Side-chain replacements in an antibody Fv directed at RsfS

The target was the ribosomal silencing factor RsfS from Pasteurellaceae.

Target sequence: MRERNVEQNLVEFLTKTLDDLKAQDILAIDVKGKSSITDTMILATGTSSRHVASTAERLITEAKQAGFEVFGDEGKAVADWIVVDFGQAIVHLLQSDSREMYQLEKLWA

Starting Fv, with the heavy and light chains each numbered sequentially: VH: EVTLKESGPALVKPTQTLTLTCTFSGFSLASYRVMVGWIRQPPGKALEWLANIVPDVMKGYNPSLKNRLTISKDTSKNQVVLTMTNMDPVDTATYYCARVDKRELLVWGQGTMVTVSS VL: DIQMTQSPSSLSASVGDRVTITCLASEDINNKLAWYQQKPGKAPKLLIYAADNLGSGVPSRFSGSGSGTDYTLTISSLQPEDFATYYCQQYDDLPWTFGGGTKVEIK

A model of the two together, with the target as the first chain:
Amino acid sequence: MRERNVEQNLVEFLTKTLDDLKAQDILAIDVKGKSSITDTMILATGTSSRHVASTAERLITEAKQAGFEVFGDEGKAVADWIVVDFGQAIVHLLQSDSREMYQLEKLWA
Amino acid sequence: EVTLKESGPALVKPTQTLTLTCTFSGFSLASYRVMVGWIRQPPGKALEWLANIVPDVMKGYNPSLKNRLTISKDTSKNQVVLTMTNMDPVDTATYYCARVDKRELLVWGQGTMVTVSS
Amino acid sequence: DIQMTQSPSSLSASVGDRVTITCLASEDINNKLAWYQQKPGKAPKLLIYAADNLGSGVPSRFSGSGSGTDYTLTISSLQPEDFATYYCQQYDDLPWTFGGGTKVEIK
């Protein structure tokens, strides 16, 4: 059971770090009981591909320094949509036009 | 190069469940950042969006059909699967799968014609 | 649901003609509009996305314009290979919806 404090600490850390890095429209979606792969999906918007890429890299670096495990990342080459897997949370970082097109917050089981 | 191929029965009887499979090559469904959809087109009529999927929890359905549709992925076979229950002759259509992409919007498969009749 | 009204439903034109097809959305779709070409027996092919951006490999005789609720596809000089049915699609909100199509016939 992941109800206690580990997921909350991770989600709070990731949300704060994304905000400090000037990501916009940060949204955490509780998917406990709906997903077999994570408990929380975190959506955030970057203002450019460069901002998306740098934010993802800094997020990974700062999470590791804070003692959180990073299980992988995808999409850095183009940086229109980067995903970082922290286990109990997955971060989706998108440019604004990609965020608007994919509408991930409107997709749920 | 990403390619998509639909497969399934050409003929289905009323009330039966349709199962359609979209097989990918040139890209992996193990990725968290792939979106696949299904669209159908009745003969001589407009296109109708049915469903989208991105990782196992992010699924969207056309509200008019949502009680009849299930979309899932099979990562081991690199396939997306659509099931549609309680088929009726009005569901006769060409069914397309498509990858959703920022620059090409919808990259379509060839489509598969499904006829629903007794 | 956002309704897409496409006109005309069909047209006939000669090679070299300028052809215009219109698409009206029931509400503002914020330029989230695509145009597709579909030839008989084939899947649709993207022509225009984001109202006015040319798709990859699409001839420059195709162009899109409009904003808000009113959008237009223009073929500046119709070619024999442009015989097809054309569809608009909004992707501003789910469910994604398509226009009824415009069949272009070459005289």

All structures, and all judgements of whether a replacement strengthened, weakened or preserved binding, were computed rather than measured.

1. With heavy Ser31→Asn, predicted binding deteriorated relative to the parent, the best design at the time and here the starting Fv. The serine, in CDR-H1, had formed a hydrogen bond with target Glu74. Asparagine may have been too long to reproduce that bond, but the variant could not be placed reliably on the target, so its contacts remained unknown.

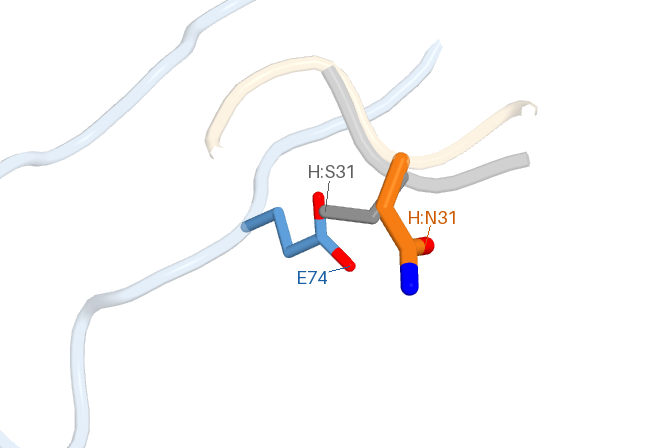
Heavy Ser31→Asn beside target Glu74, with the old side chain in gray, the new one in orange and the target in blue. Dashes in these pictures mark polar contacts in a single prediction; the description keeps to bonds found in a majority of the models.

2. Were light Trp96→Met adopted, the target was expected to be held far more weakly. This CDR-L3 tryptophan only grazed target Met101 and Gln103, too little to explain the loss, and the variant yielded no trustworthy complex. Residues here commonly pack between the two variable domains, so the indole may have supported the shape of the binding site.

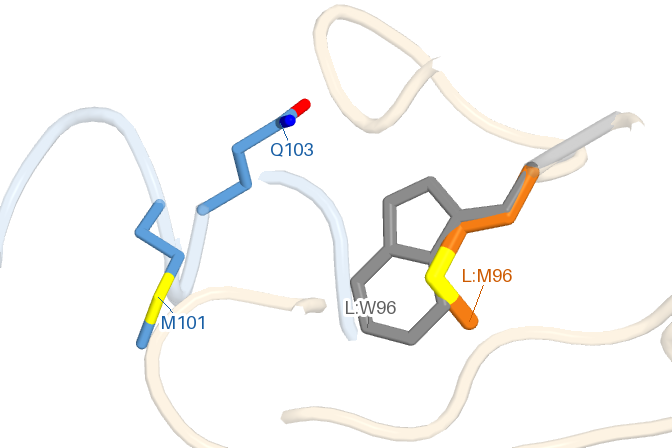
Light Trp96→Met, overlaid on the parent's pose, with target Met101 and Gln103.

3. Incorporating heavy Val57→Leu was predicted to reduce affinity sharply. The valine, in CDR-H2, had rested against target Val31, Lys34 and Ser35, whereas the variant's binding mode was uncertain. Because both side chains are aliphatic, the result suggested that the compact, β-branched shape of valine mattered more than hydrophobicity alone.

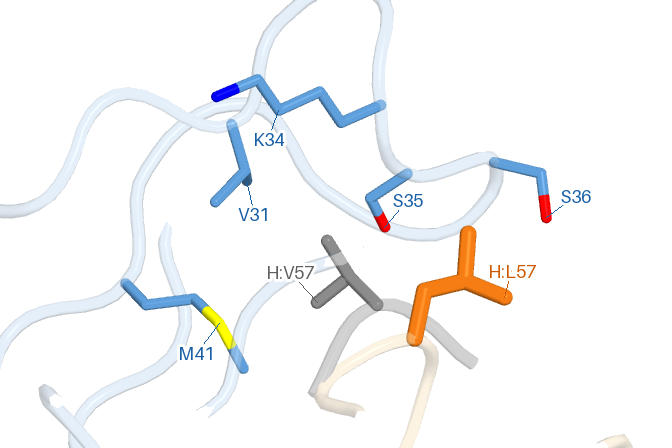
Heavy Val57→Leu, overlaid on the parent's pose, with target Val31, Lys34 and Ser35.

4. Introducing heavy Arg33→Leu left the computed affinity essentially unchanged, and the parent was retained. Leucine preserved this CDR-H1 position's packing against target Glu74, Trp81 and Val83, but not Gly75. Elsewhere, light Leu94 gained packing and a backbone hydrogen bond with target Gln103, while heavy Asp56 lost its bond to the backbone of target Ser36. The arginine's hydrocarbon stem appeared more useful than its charge.

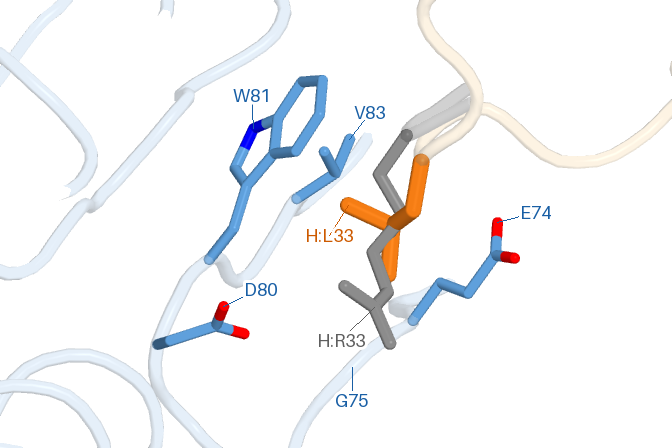
Heavy Arg33→Leu with target Glu74, Gly75, Trp81 and Val83.

5. Predicted binding by the heavy Tyr32→Leu variant surpassed that of the parent, and the replacement was carried forward. Leucine kept this CDR-H1 residue's backbone hydrogen bond to target Glu74 and its packing against target Val83, Asp85 and Ile90. It gave up the hydrogen bond to target Asp85 and packing with target Ile37 and Glu74, while heavy Val54 newly met target Leu104. A non-aromatic side chain may have settled more easily against these strands than the rigid ring.

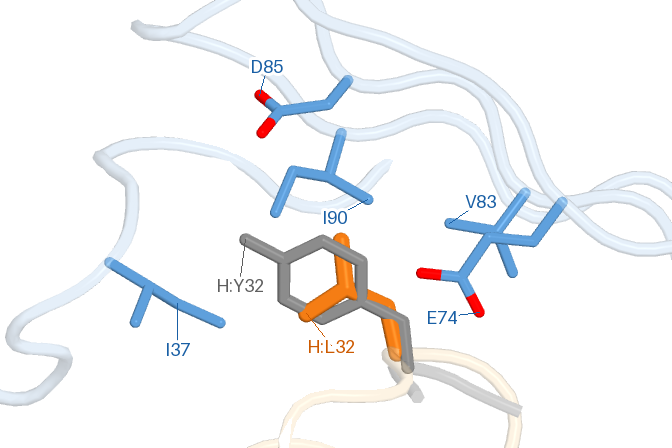
Heavy Tyr32→Leu with target Ile37, Glu74, Val83, Asp85 and Ile90.

6. Following heavy Leu32→Arg, the Fv was predicted to bind about as strongly as before, so leucine stayed. Arginine formed a salt bridge with target Asp85 and still lay against target Val83, but no longer met Ile90. Heavy Asp56 also lost its bonds to target Ser36, and heavy Val54 its contact with target Leu104. The new charge pair may have roughly offset these losses.

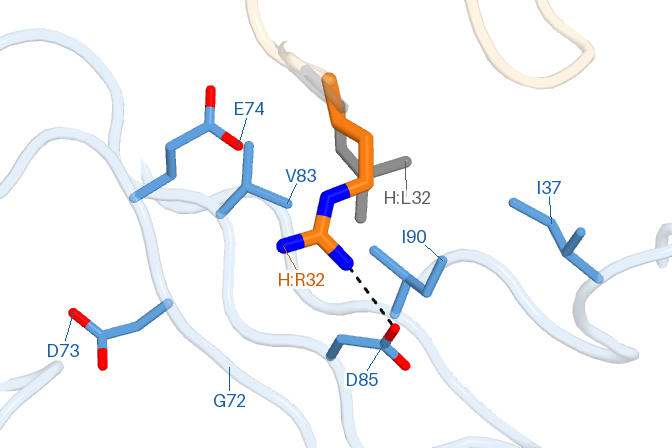
Heavy Leu32→Arg with target Glu74, Val83, Asp85 and Ile90.

7. With heavy Lys102→Pro, modelled binding persisted at about the parent's level, and the replacement was not kept. In CDR-H3, the lysine had engaged the target through packing with Asp80, a hydrogen bond to Gln95, a salt bridge with Asp97 and a backbone hydrogen bond to Tyr102. Proline instead lay against target Met101 and Tyr102. Nonpolar contact apparently compensated for the polar network, perhaps because polar groups pay a price for shedding water.

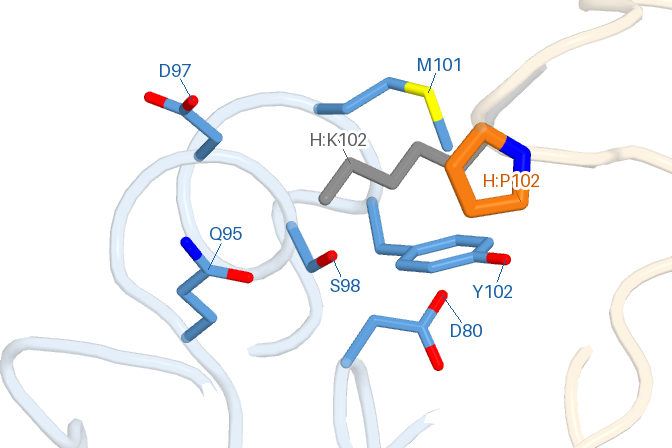
Heavy Lys102→Pro with target Asp80, Gln95, Asp97, Met101 and Tyr102.

8. Were heavy Asp101→Ile adopted, a weaker hold on the target was expected. Both residues made only marginal contact with target Met101 and Tyr102. Heavy Val57 gained packing with target Met41, while heavy Val54 parted from target Leu104. These changes did not explain the decline, although the aspartate may have helped to maintain the conformation of CDR-H3.

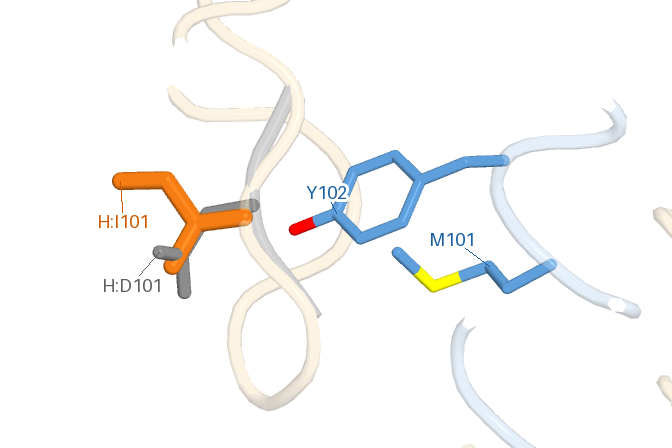
Heavy Asp101→Ile with target Met101 and Tyr102.

9. Incorporating heavy Asp56→Glu reduced the predicted affinity. The CDR-H2 aspartate had hydrogen-bonded to target Ser35 and Ser36, including the latter's backbone, and had packed against target Ser35 and Ile37. Glutamate merely brushed target Ser36. As the charge was conserved, the extra methylene probably moved the carboxylate out of register with the donors of this loop.

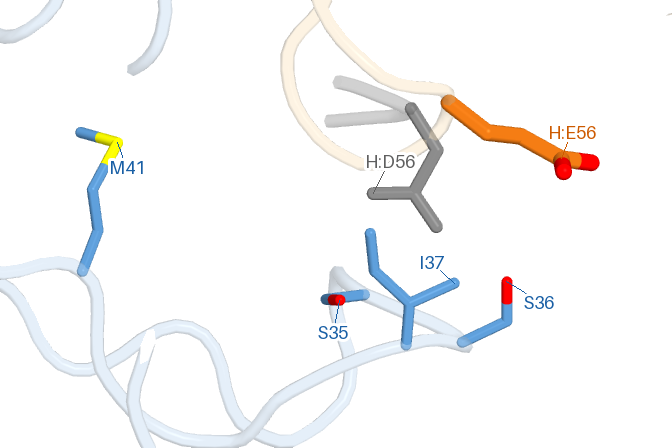
Heavy Asp56→Glu with target Ser35, Ser36 and Ile37.

10. Introducing heavy Met58→Phe increased the computed affinity, and this variant became the parent. The methionine, in CDR-H2, had sat among target Met41, His92, Leu104 and Leu107. Phenylalanine exchanged the histidine contact for one with target Trp108 and kept the others. Its flat, nonpolar ring plausibly filled this hydrophobic site better than a flexible thioether did.

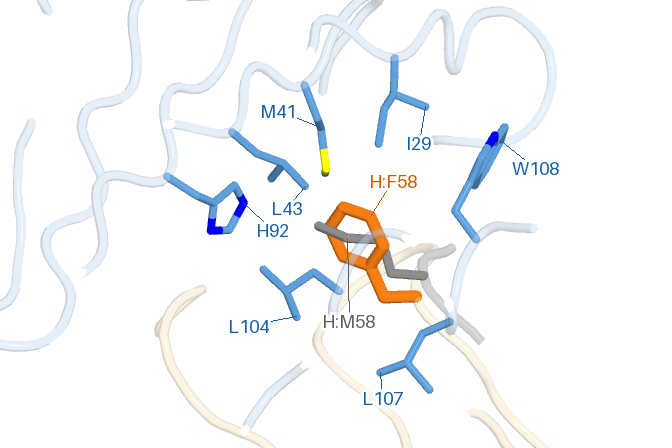
Heavy Met58→Phe with target Met41, His92, Leu104, Leu107 and Trp108.

11. Modelled binding by the heavy Pro55→Leu variant exceeded that of the parent, and the replacement was kept. Proline had scarcely reached target Met41, whereas leucine packed against both it and target Ile37, probably extending the hydrophobic surface buried by CDR-H2. Light Leu94 also gained packing and a backbone hydrogen bond with target Lys106. In exchange, heavy Leu32 lost its packing with target Ile90, as did heavy Asp56 with target Ile37.

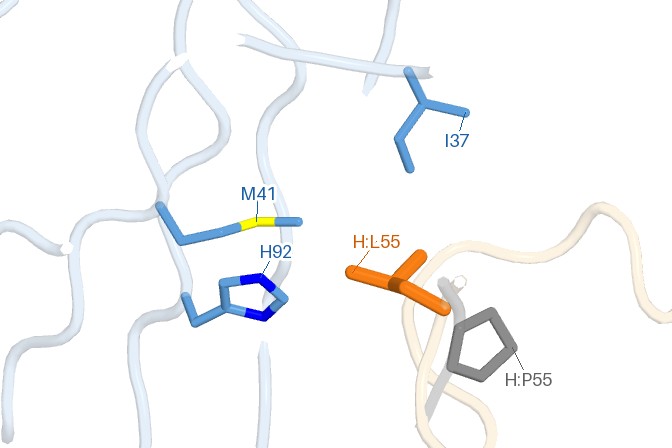
Heavy Pro55→Leu with target Ile37, Met41 and His92.

12. Following heavy Leu55→Trp, the Fv was predicted to bind more weakly. The indole kept the leucine's partners and added target Thr38, Ile90 and His92. However, heavy Leu32 traded packing with target Glu74 and Asp85 for Ile37, and light Leu94 lost its bond to target Lys106. The bulky ring seemed to win its own contacts by disturbing the fit elsewhere.

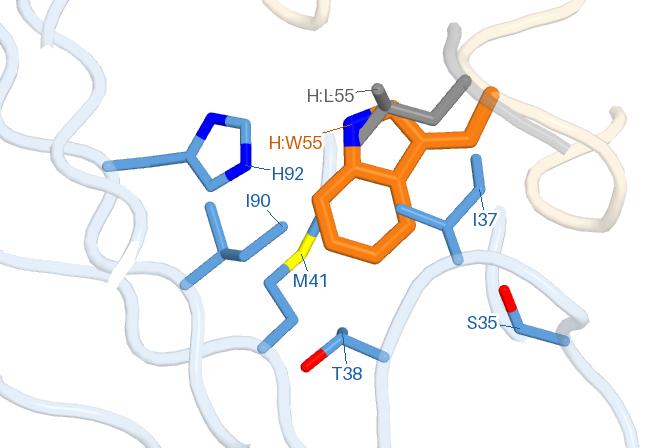
Heavy Leu55→Trp with target Ile37, Thr38, Met41, Ile90 and His92.

13. With heavy Val57→Asp, predicted binding deteriorated severely. Aspartate lost the valine's contact with target Trp108 and formed hydrogen bonds to target Ser35 and the Ser36 backbone, the very bonds that heavy Asp56 now lost. The adjacent carboxylates probably competed for the same donors and repelled each other, at a position better suited to a small nonpolar residue.

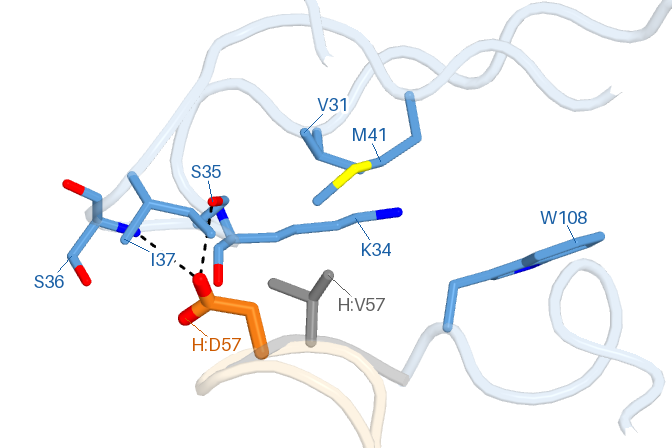
Heavy Val57→Asp with target Lys34, Ser35, Ser36 and Trp108.

14. Were heavy Phe58→Tyr adopted, the target was expected to be held much less tightly. Tyrosine still met target Met41, Leu104, Leu107 and Trp108, but lost the contact with target Ile29 that phenylalanine made in this parent. Light Leu94 also shifted from target Lys106 to Leu107. The likeliest cost was the burial of a hydroxyl group without a hydrogen-bonding partner.

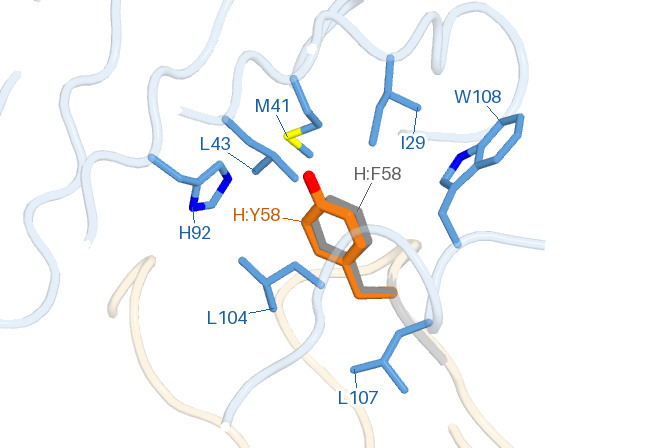
Heavy Phe58→Tyr with target Ile29, Met41, Leu104, Leu107 and Trp108.

15. Incorporating heavy Val100→Lys greatly reduced the computed affinity. The CDR-H3 valine had lain against target Tyr102, and no dependable arrangement of the complex emerged for the variant. A long, charged side chain was presumably hard to accommodate where a short, nonpolar one had met the aromatic residue.

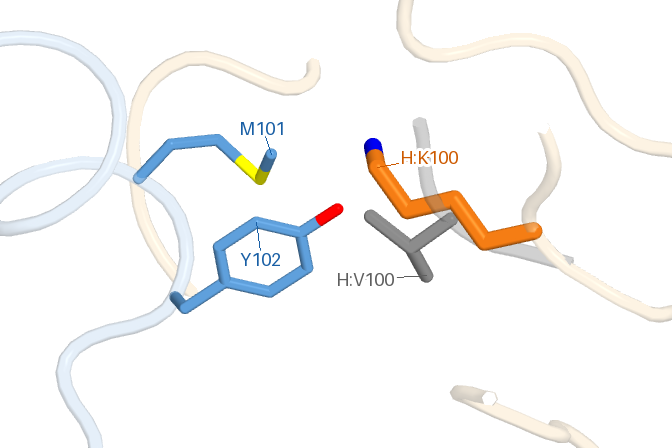
Heavy Val100→Lys with target Met101 and Tyr102.

16. Introducing heavy Phe58→Met, a return to the starting residue, decreased the predicted affinity. Methionine kept target Met41, Leu104 and Leu107 as partners but did not reach Ile29 or Trp108. New packing of heavy Val54 with target Leu107, and of heavy Val57 with target Val31, evidently did not compensate. The preference for phenylalanine thus held with heavy Leu55 present.

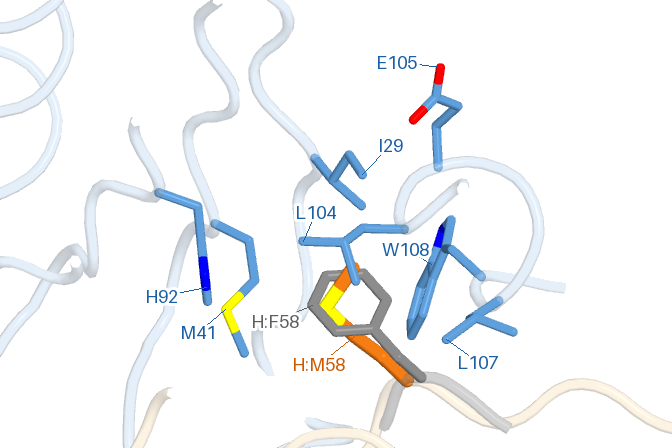
Heavy Phe58→Met with target Ile29, Met41, Leu104, Leu107 and Trp108.

17. Computed binding by the light Asp93→His variant resembled that of the parent, which was retained. The CDR-L3 aspartate's salt bridge with target Lys106 disappeared, as did the contacts of light Leu94 with that lysine, and histidine only skimmed target Gln103. The interactions around target Lys106 therefore appeared to contribute little.

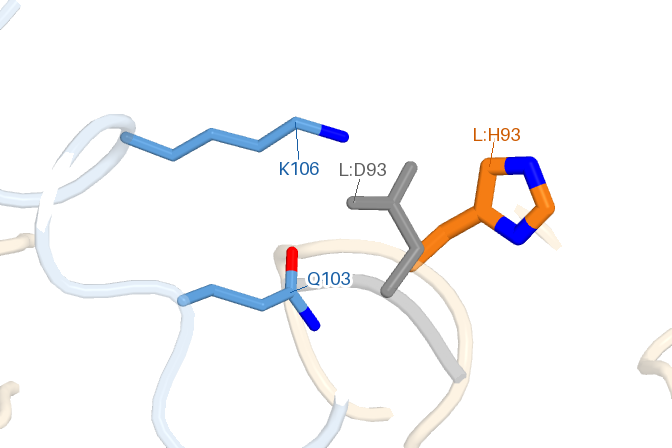
Light Asp93→His with target Gln103 and Lys106.

18. Following heavy Val57→Phe, the Fv was expected to bind more weakly. The ring kept contact with target Lys34 and Trp108 and added Ile29, Val31 and Met41, but left Ser35. Light Leu94 lost its bond to target Lys106, although that loss had been tolerated in trial 17. The contacts offered no clear explanation, and size alone could not, since the smaller leucine had incurred a larger penalty against its own parent.

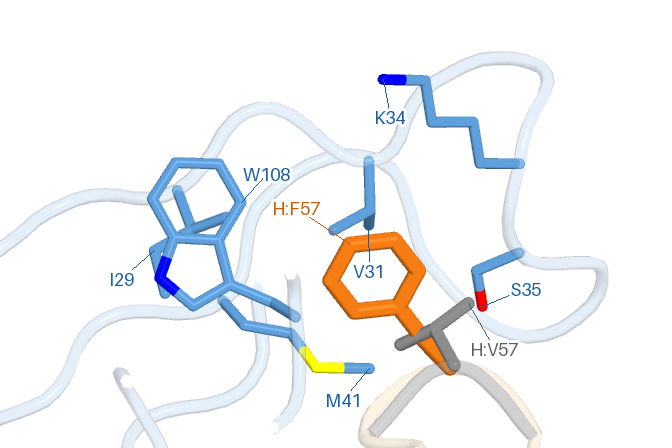
Heavy Val57→Phe with target Ile29, Val31, Lys34, Ser35, Met41 and Trp108.

The best design overall carried heavy Tyr32→Leu + Pro55→Leu + Met58→Phe, with the light chain unchanged. It was predicted to bind far better than the starting Fv, and its interface was modelled with confidence.

Final sequence: VH: EVTLKESGPALVKPTQTLTLTCTFSGFSLASLRVMVGWIRQPPGKALEWLANIVLDVFKGYNPSLKNRLTISKDTSKNQVVLTMTNMDPVDTATYYCARVDKRELLVWGQGTMVTVSS VL: DIQMTQSPSSLSASVGDRVTITCLASEDINNKLAWYQQKPGKAPKLLIYAADNLGSGVPSRFSGSGSGTDYTLTISSLQPEDFATYYCQQYDDLPWTFGGGTKVEIK

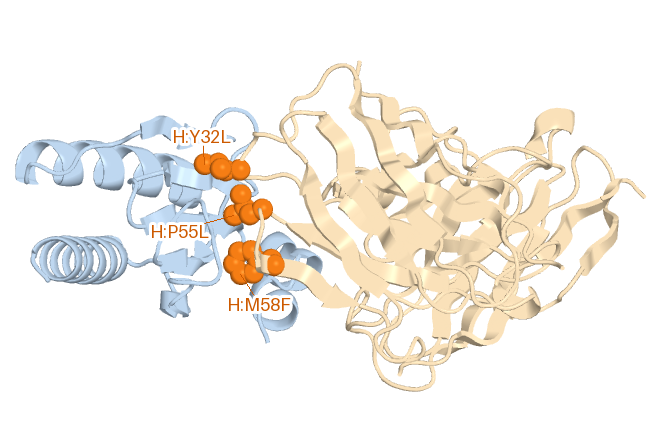
The final complex, with the target in pale blue, the Fv in pale orange and the side chains that differ from the start as orange spheres.

Taken together, the predictions favored a binder whose CDR-H2 covered the hydrophobic surface formed by target Ile29, Ile37, Met41, Leu104, Leu107 and Trp108. This called for a nonpolar aromatic ring at heavy position 58, a medium-sized aliphatic residue at 55 and a compact valine at 57, with a short carboxylate at 56 to engage target Ser35 and Ser36. Against the target strands bearing Glu74, Val83 and Asp85, they favored heavy Ser31 and a non-aromatic residue, leucine or arginine, at heavy position 32. Heavy Val100, heavy Asp101 and light Trp96 were best left intact, even though the last two made little direct contact.

The charges of heavy Arg33, heavy Lys102 and light Asp93 each appeared dispensable. The changes to avoid, according to the predictions, were a hydroxyl on the ring at heavy position 58, a lysine at heavy 100, a second acid beside heavy Asp56, and side chains larger than the favored ones at heavy 55 to 57, even when they touched more of the target.